# Editing a minibinder against an ABM domain-containing protein

The target is an ABM domain-containing protein.

Target sequence: MIVRMWEAKAEPYGFADLITWVCETALPEFEHDPLHLSSEVFSSTDHRLVVISKWRSSPQALPDPPPTLVTRPPHSWDFTQVDR

Starting minibinder: SKEERKKSIEKAIKKAIKEYKKAKKEGKKNPIVDAVLPFLYSELDVDAPLAISDALEKYGDGGNPPEYGLQLLADKNGNLVIRFIPKEEAEKNQ

In silico complex, binder last:
Amino acid sequence: MIVRMWEAKAEPYGFADLITWVCETALPEFEHDPLHLSSEVFSSTDHRLVVISKWRSSPQALPDPPPTLVTRPPHSWDFTQVDR
Amino acid sequence: SKEERKKSIEKAIKKAIKEYKKAKKEGKKNPIVDAVLPFLYSELDVDAPLAISDALEKYGDGGNPPEYGLQLLADKNGNLVIRFIPKEEAEKNQ
Repeated sequence: MIVRMWEAKAEPYGFADLITWVCETALPEFEHDPLHLSSEVFSSTDHRLVVISKWRSSPQALPDPPPTLVTRPPHSWDFTQVDR
Repeated sequence: SKEERKKSIEKAIKKAIKEYKKAKKEGKKNPIVDAVLPFLYSELDVDAPLAISDALEKYGDGGNPPEYGLQLLADKNGNLVIRFIPKEEAEKNQ
């Protein structure tokens, strides 16, 4: 199992739109992939958004967010989940 | 508290990255370093993922790709552990 942690930092004026884009545009791309197990979205008061996605294998990358909504390119880290 | 949990996560990750980098600098071939976080794997919440990401960005390589591979596991007590391993070993195990 692979856990992908994707993190983006939004412009303050774009934070609500970034959340909407993730939930309504980006994450639906995963729903028809049989290797995708789950995704969870976390937000912070300093306008950061984290998506934790879990995959059997071969995780898909999220599409690039609209560049006007973020302060820099998103970062991601992949973890191999052991003993689960 | 939320802020105490964040600080504990940052401290554990900072220490683990420092130990991993020291082992690599000393010429150890396959260092394995664990950041044991002060909460259960089943207790992941909104602040834990953000604090983990923050610590990896701040104390790690500051971006993609890191010089190390990462594993996610629970210890005997169910505590969440982030394990730092050589990048090439992580790629073999994926």

All structures and outcomes described here come from computation, and none has been measured by experiment.

## E57Y

The first mutant places tyrosine at Glu57, in the binder's second helix. The glutamate lies against target His75 and Trp77 and forms a salt bridge with target Arg72, although it also sits near the like charge of target Glu7.

The mutant ranks lower than the starting design, which remains the parent, the design on which further edits are made. No reliable binding pose emerges. In this setting, losing the salt bridge may cost more than relieving the repulsion gains.

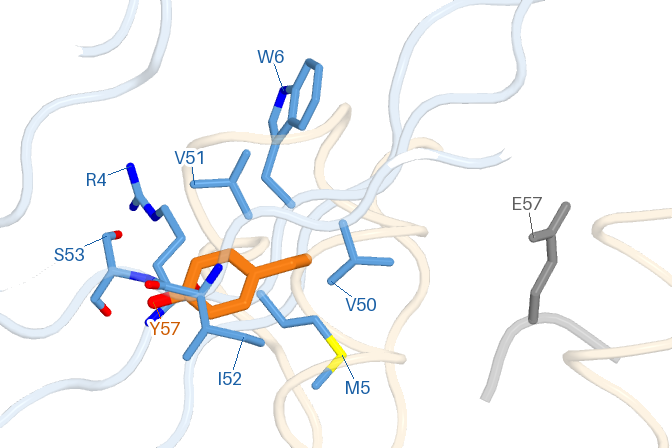
The E57Y edit, with the old side chain in gray, the new one in orange and target residues, including Met5, Trp6 and Val50, in blue. The close-ups each come from a single predicted structure, whose polar contacts are dashed; the text counts only contacts that most of the models share.

## P66M + L72K

Binder Pro66, in a loop, only grazes target Trp77. Binder Leu72, in the second strand, rests its side chain on target Val3 and Phe79, while its backbone hydrogen bonds to that of target Thr80 and Val82.

The pair of edits is computed to be unfavorable, and the mutant cannot be placed on the target with confidence. A lysine charge in the nonpolar contact beside the paired strands is a plausible cause, but the methionine may also contribute.

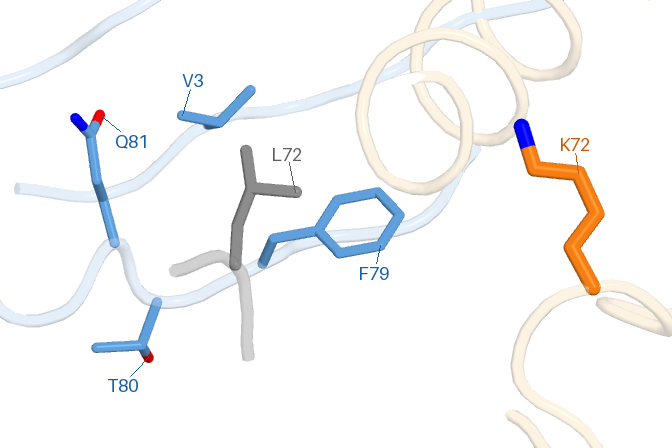
The L72K edit with target Val3, Phe79, Thr80 and Gln81.

## N30L + P49S

Asn30 is a binder loop residue with no lasting hold on the target. Pro49, in the binder's second helix, touches target Phe42 and Ile52.

Predicted affinity increases greatly, and the mutant becomes the parent. Leu30 still makes no consistent contact, while Ser49 lies against target Met5. Three contacts disappear: binder Leu50 with target Ser44, binder Ile52 with target Met5, and binder Ser53 with target Glu7. Replacing proline restores a backbone amide hydrogen and may let the helix settle differently on the target's strands. The contacts alone do not explain the gain, however, and neither edit can be credited separately.

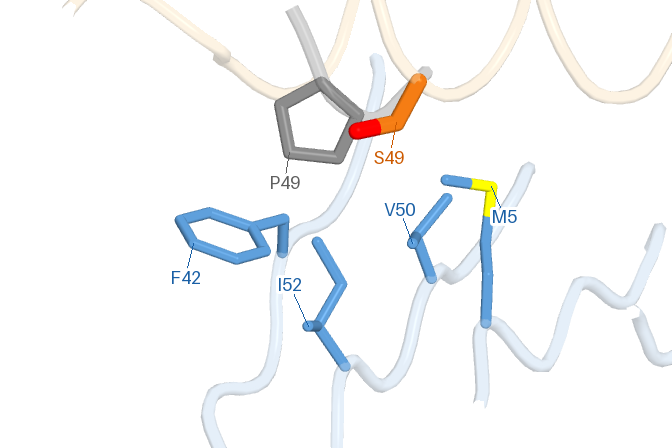
The P49S edit with target Met5, Phe42, Val50 and Ile52.

## P66W + Q94L

Two binder loop positions receive hydrophobic side chains. In the parent, Pro66 has no persistent target contact, and the terminal Gln94 leans on target Ile2.

This mutant is inferior by the score and is set aside. Trp66 finds no regular partner on the target, and Leu94 touches the same Ile2 as the glutamine did. The added nonpolar surface appears to buy no new interface, though the reason for the decline is unclear.

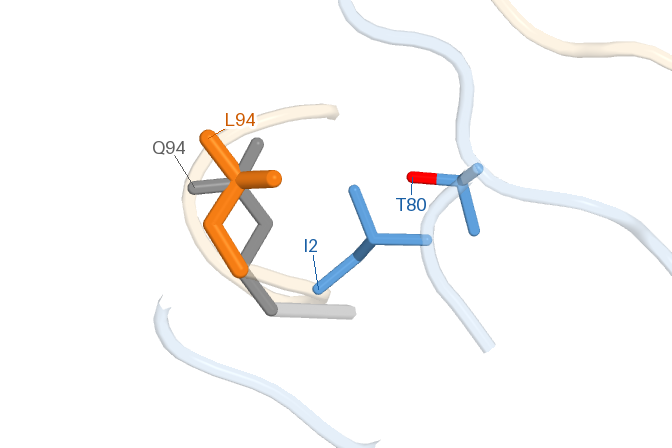
The Q94L edit beside target Ile2 and Thr80.

## L56F

Leu56 projects from the binder's second helix onto target Trp77. The edit exchanges its branched aliphatic side chain for an aromatic ring.

The result is expected to be a weaker binder, so leucine stays. Phe56 still meets Trp77, and binder Ser53 regains contact with target Glu7. The larger, flatter side chain probably fits this space less well: a tryptophan on the target does not necessarily call for an aromatic partner.

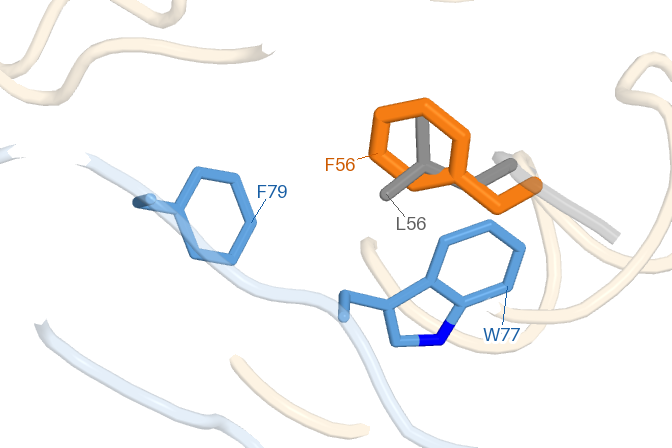
The L56F edit with target Trp77 and Phe79.

## N64E

Binder Asn64 lies in the loop between the second helix and the second strand, where it brushes target Ser76. Glutamate lengthens the side chain and adds a negative charge.

Predicted affinity decreases sharply, and the edit is dropped. The modelled complex has no dependable geometry. So light a contact hardly accounts for the loss, but asparagine often supports particular turn conformations, and it may help to shape this loop.

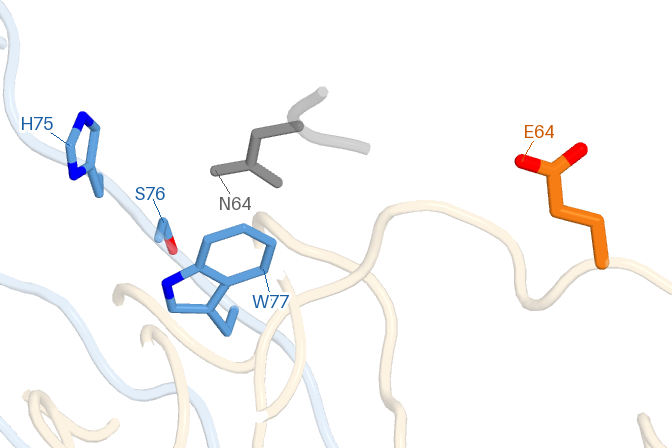
The N64E edit near target His75, Ser76 and Trp77.

## S53I

Ser53, on the binder's second helix, sits against target Trp77 in the parent. Isoleucine replaces its small polar side chain with a bulkier, nonpolar one.

The mutant ranks far lower, and its position on the target is uncertain. A likely explanation is that the helix approaches the target closely here, leaving little room for a side chain that branches next to the backbone.

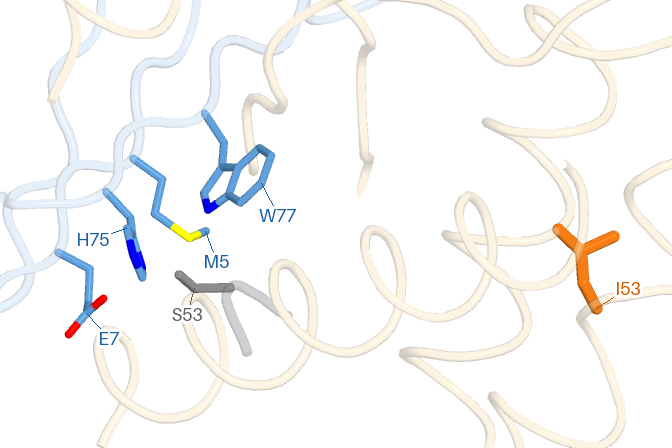
The S53I edit with target Met5, Glu7, His75 and Trp77.

## L72V

This edit shortens binder Leu72 while keeping it hydrophobic. The leucine reaches target Val3 and Phe79 from a backbone paired with target Thr80 and Val82.

Valine is computed to be strongly unfavorable, and no convincing complex is predicted. Since valine suits strands and can make the same backbone hydrogen bonds, the loss probably reflects side-chain reach and shape. Together with the earlier lysine mutant, this suggests that the position needs both length and nonpolar character.

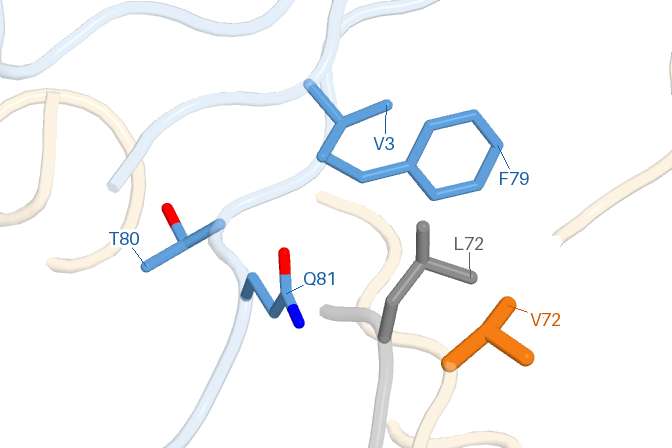
The L72V edit alongside target Val3, Phe79, Thr80 and Gln81.

## L56I + I82Y

Two aliphatic binder residues change together. Leu56 contacts target Trp77, and Ile82, in the third strand, contacts target Phe79.

By the score the mutant is far inferior, and neither edit is kept. It has no well-defined pose to inspect. Isoleucine moves the branch point at position 56, and tyrosine adds bulk and a hydroxyl at position 82, so either could spoil the fit around the target's two aromatic rings.

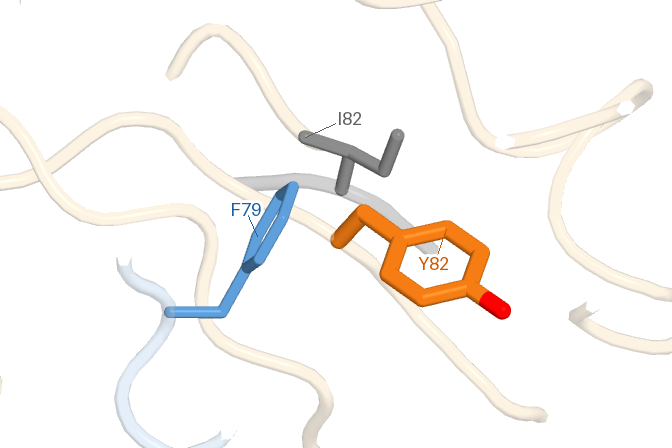
The I82Y edit with target Phe79.

## L56Y

Binder Leu56, still resting on target Trp77, is now changed to tyrosine with no accompanying edit.

A much weaker binder is expected, and the prediction settles on no trustworthy arrangement. Phenylalanine at this position keeps a pose and costs less, which suggests that the hydroxyl compounds the poor fit of the ring, perhaps by entering a nonpolar space without a hydrogen-bond partner.

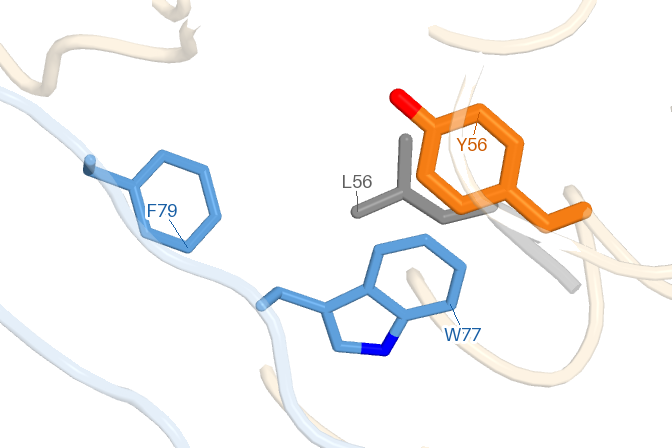
The L56Y edit next to target Trp77 and Phe79.

## E57Y on the N30L + P49S parent

The edit of the first mutant returns on a different parent. Here binder Glu57 touches target His75 and Trp77 but has no salt bridge with target Arg72.

The mutant ranks higher, and Tyr57 is carried forward. The tyrosine keeps both contacts, and binder Pro65 now reaches target Trp77, although binder Asp54 comes near the like charge of target Glu7. The ring plausibly offers the histidine and tryptophan a broader surface, this time with no salt bridge to give up. The value of an edit can thus reverse with its background.

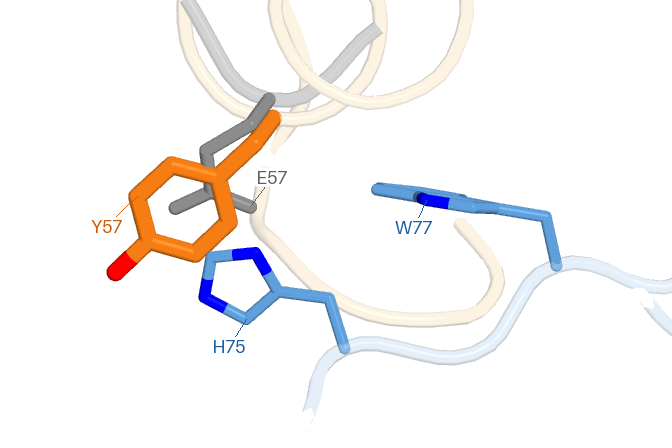
The E57Y edit with target His75 and Trp77.

## S53A

In the new parent, binder Ser53 forms a hydrogen bond to target Trp77. Alanine removes the hydroxyl and keeps the side chain small.

Predicted affinity decreases, so serine is retained. Ala53 touches target Met5 and Trp77, and binder Leu70 gains contact with that tryptophan. Target Glu7 loses both its contact with binder Leu50 and its unfavorable proximity to binder Asp54. In this parent, the new nonpolar contacts apparently do not repay the lost hydrogen bond and Leu50 contact.

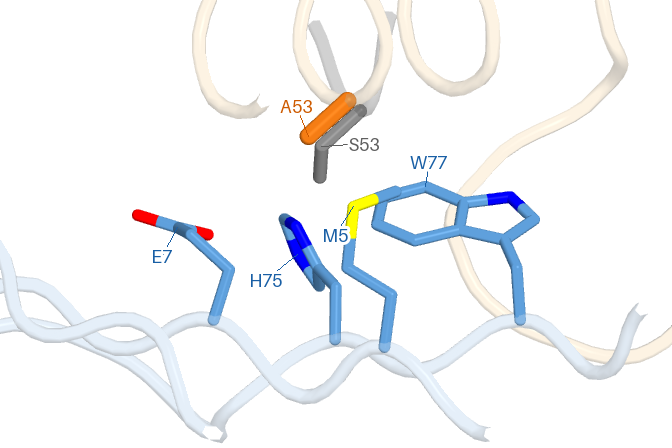
The S53A edit among target Met5, Glu7, His75 and Trp77.

## S53F + N64H

Phenylalanine replaces binder Ser53, the hydrogen-bond partner of target Trp77. Histidine replaces binder Asn64, which skims target Ser76, Trp77 and Asp78.

The combination is computed to be highly unfavorable and yields no credible pose. Crowding beneath the helix and a disturbed loop are both possible, in keeping with the earlier isoleucine and glutamate edits at these positions, but this mutant cannot separate them.

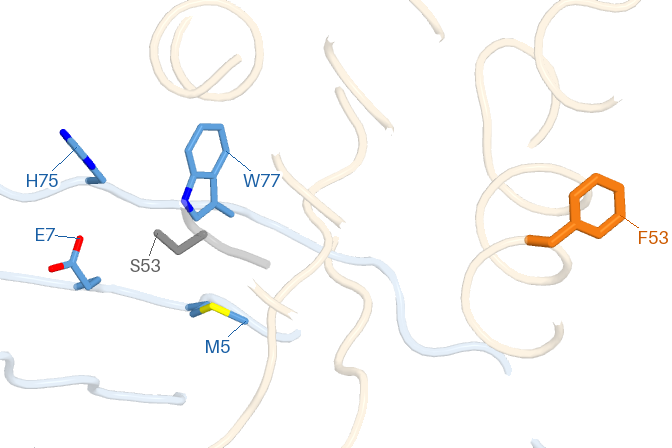
The S53F edit of the double mutant, with target Met5, Glu7, His75 and Trp77.

## S53F

Phenylalanine is now introduced alone, removing the hydrogen bond from binder Ser53 to target Trp77 while binder Asn64 stays in place.

The mutant ranks far below the parent. Phe53 contacts target Met5, Glu7, Val50 and Trp77. As with alanine, binder Leu70 gains target Trp77, and binder Leu50 and Asp54 part from target Glu7. The ring is therefore enough to cause a large loss even while touching more of the target, probably because its bulk keeps the helix from seating well.

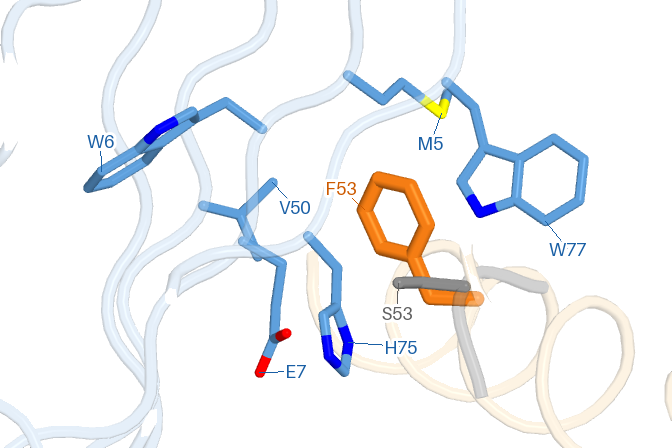
The single S53F edit with target residues including Met5, Glu7, Val50 and Trp77.

## S49M

Binder Ser49, which replaced the original proline, contacts only target Met5. Methionine gives the position a long, flexible, nonpolar side chain.

This mutant is superior by the score and becomes the parent. Met49 spans target Met5, Phe42, Val50 and Ile52. Nearby, binder Val46 gains target Val50, binder Ile52 regains target Met5, and binder Ser53 adds a hydrogen bond to target Glu7. Methionine seems to cover the hydrophobic patch that proline once touched, without proline's constraint on the helix backbone.

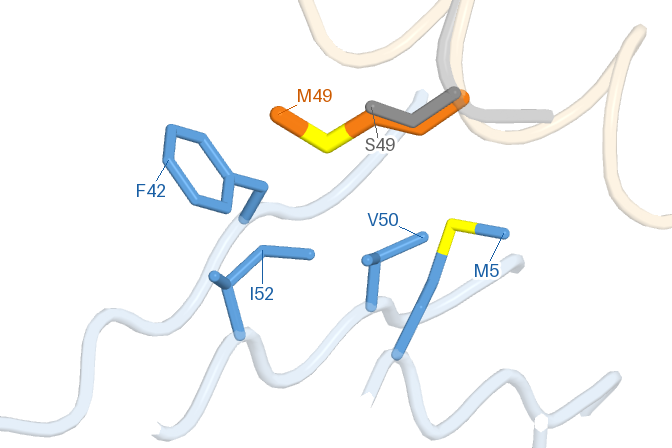
The S49M edit with target Met5, Phe42, Val50 and Ile52.

## L56S

Binder Leu56, in contact with target Trp77, is cut back to a small polar serine.

Predicted affinity decreases steeply, and no binding mode is assigned with confidence. Serine presumably leaves part of the tryptophan uncovered, and it is also less favorable in a helix. With both larger and smaller replacements ranking lower, leucine appears to supply a specific shape as well as hydrophobicity.

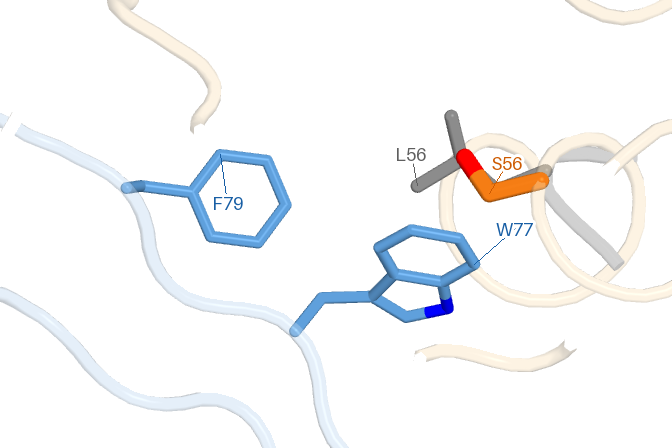
The L56S edit with target Trp77 and Phe79.

## S53A + L80F

Binder Ser53 now hydrogen bonds to both Glu7 and Trp77 of the target. Leu80, in the binder's third strand, has no sustained target contact.

The double mutant is expected to be a stronger binder, and both edits are kept. Ala53 nestles against Glu7 and Trp77 without those hydrogen bonds, while Phe80 makes no regular contact with the target. Binder Leu56 gains target Phe79, and binder Leu70 gains target Trp77. Binder Val46, Met49 and Leu50 lose their contacts with target Val50, Met5 and Glu7, respectively.

Packing thus seems to shift toward the target's aromatic pair. Because alanine alone ranks lower on an earlier parent, the gain may come from Phe80 adjusting the binder's own packing, from alanine suiting the Met49 background, or from both.

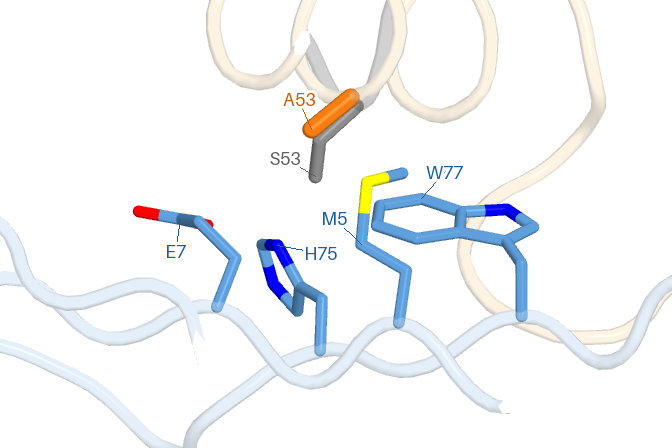
The S53A edit of the double mutant, with target Met5, Glu7, His75 and Trp77.

## Y57I + N93H

Binder Tyr57 lies against target His75 and Trp77. Asn93, in the binder's third helix, makes only glancing contact with target Thr80.

The mutant ranks lower, and the parent stands. Ile57 and His93 keep the same partners, but binder Leu56 loses target Phe79 and binder Gln94 loses target Ile2. Isoleucine may cover the two rings less well than tyrosine does. Each lost contact is next to one of the edits, however, so either could be responsible.

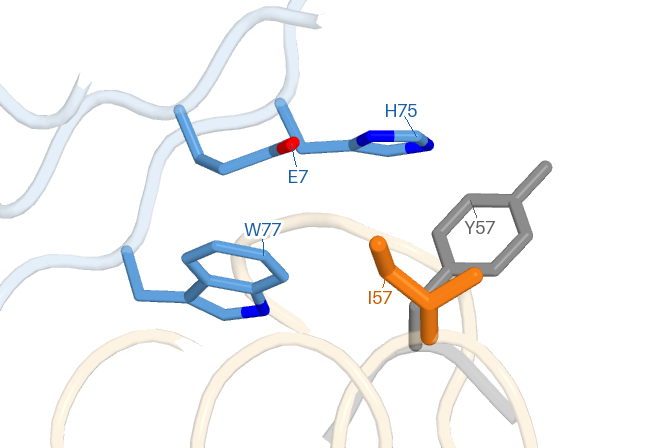
The Y57I edit with target Glu7, His75 and Trp77.

## N30L + P49M + S53A + E57Y + L80F

The best design carries these five changes from the starting sequence. It ranks far higher than the start, and its interface is predicted with confidence.

Final minibinder: SKEERKKSIEKAIKKAIKEYKKAKKEGKKLPIVDAVLPFLYSELDVDAMLAIADALYKYGDGGNPPEYGLQLLADKNGNFVIRFIPKEEAEKNQ

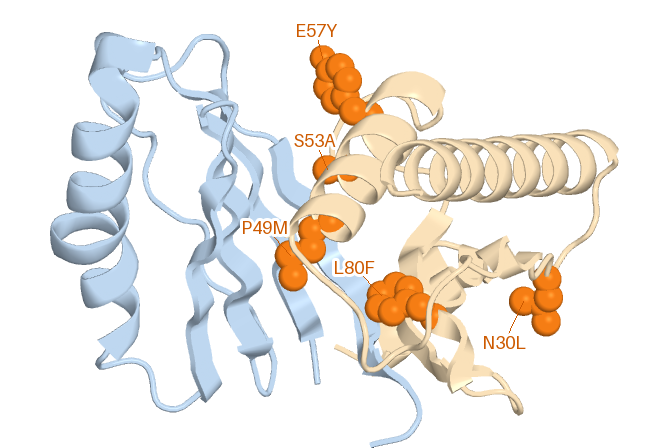
The whole final complex, with the target in pale blue, the binder in pale orange and the side chains that differ from the start as orange spheres.

The predictions favor a binder that lays a helix across the target's strands and pairs a strand with the backbone of target Thr80 and Val82. Binder Leu70 and Leu72 make that pairing and, with binder Leu56 and Ile82, fit aliphatic side chains around target Val3, Trp77 and Phe79. The loop between helix and strand also takes part: the backbones of binder Gly62 and Gly63 hydrogen bond to target Trp77, and binder Asn64 to the backbone of target Asp78.

Along the binder helix, position 49 does best with a long nonpolar side chain for target Phe42, Val50 and Ile52, flanked by binder Val46 and Leu50, while binder Asp54 forms a salt bridge with target Arg48. Position 53 favors a small residue, serine or alanine according to context. Position 57 favors tyrosine against target His75 and Trp77, though only in the edited background.

The predictions argue against bulk at binder position 53, aromatic or small polar residues at 56, glutamate at 64, and a shorter or, less certainly, a charged side chain at 72. On this surface they reward side chains that fit the available space over those that simply touch more of the target.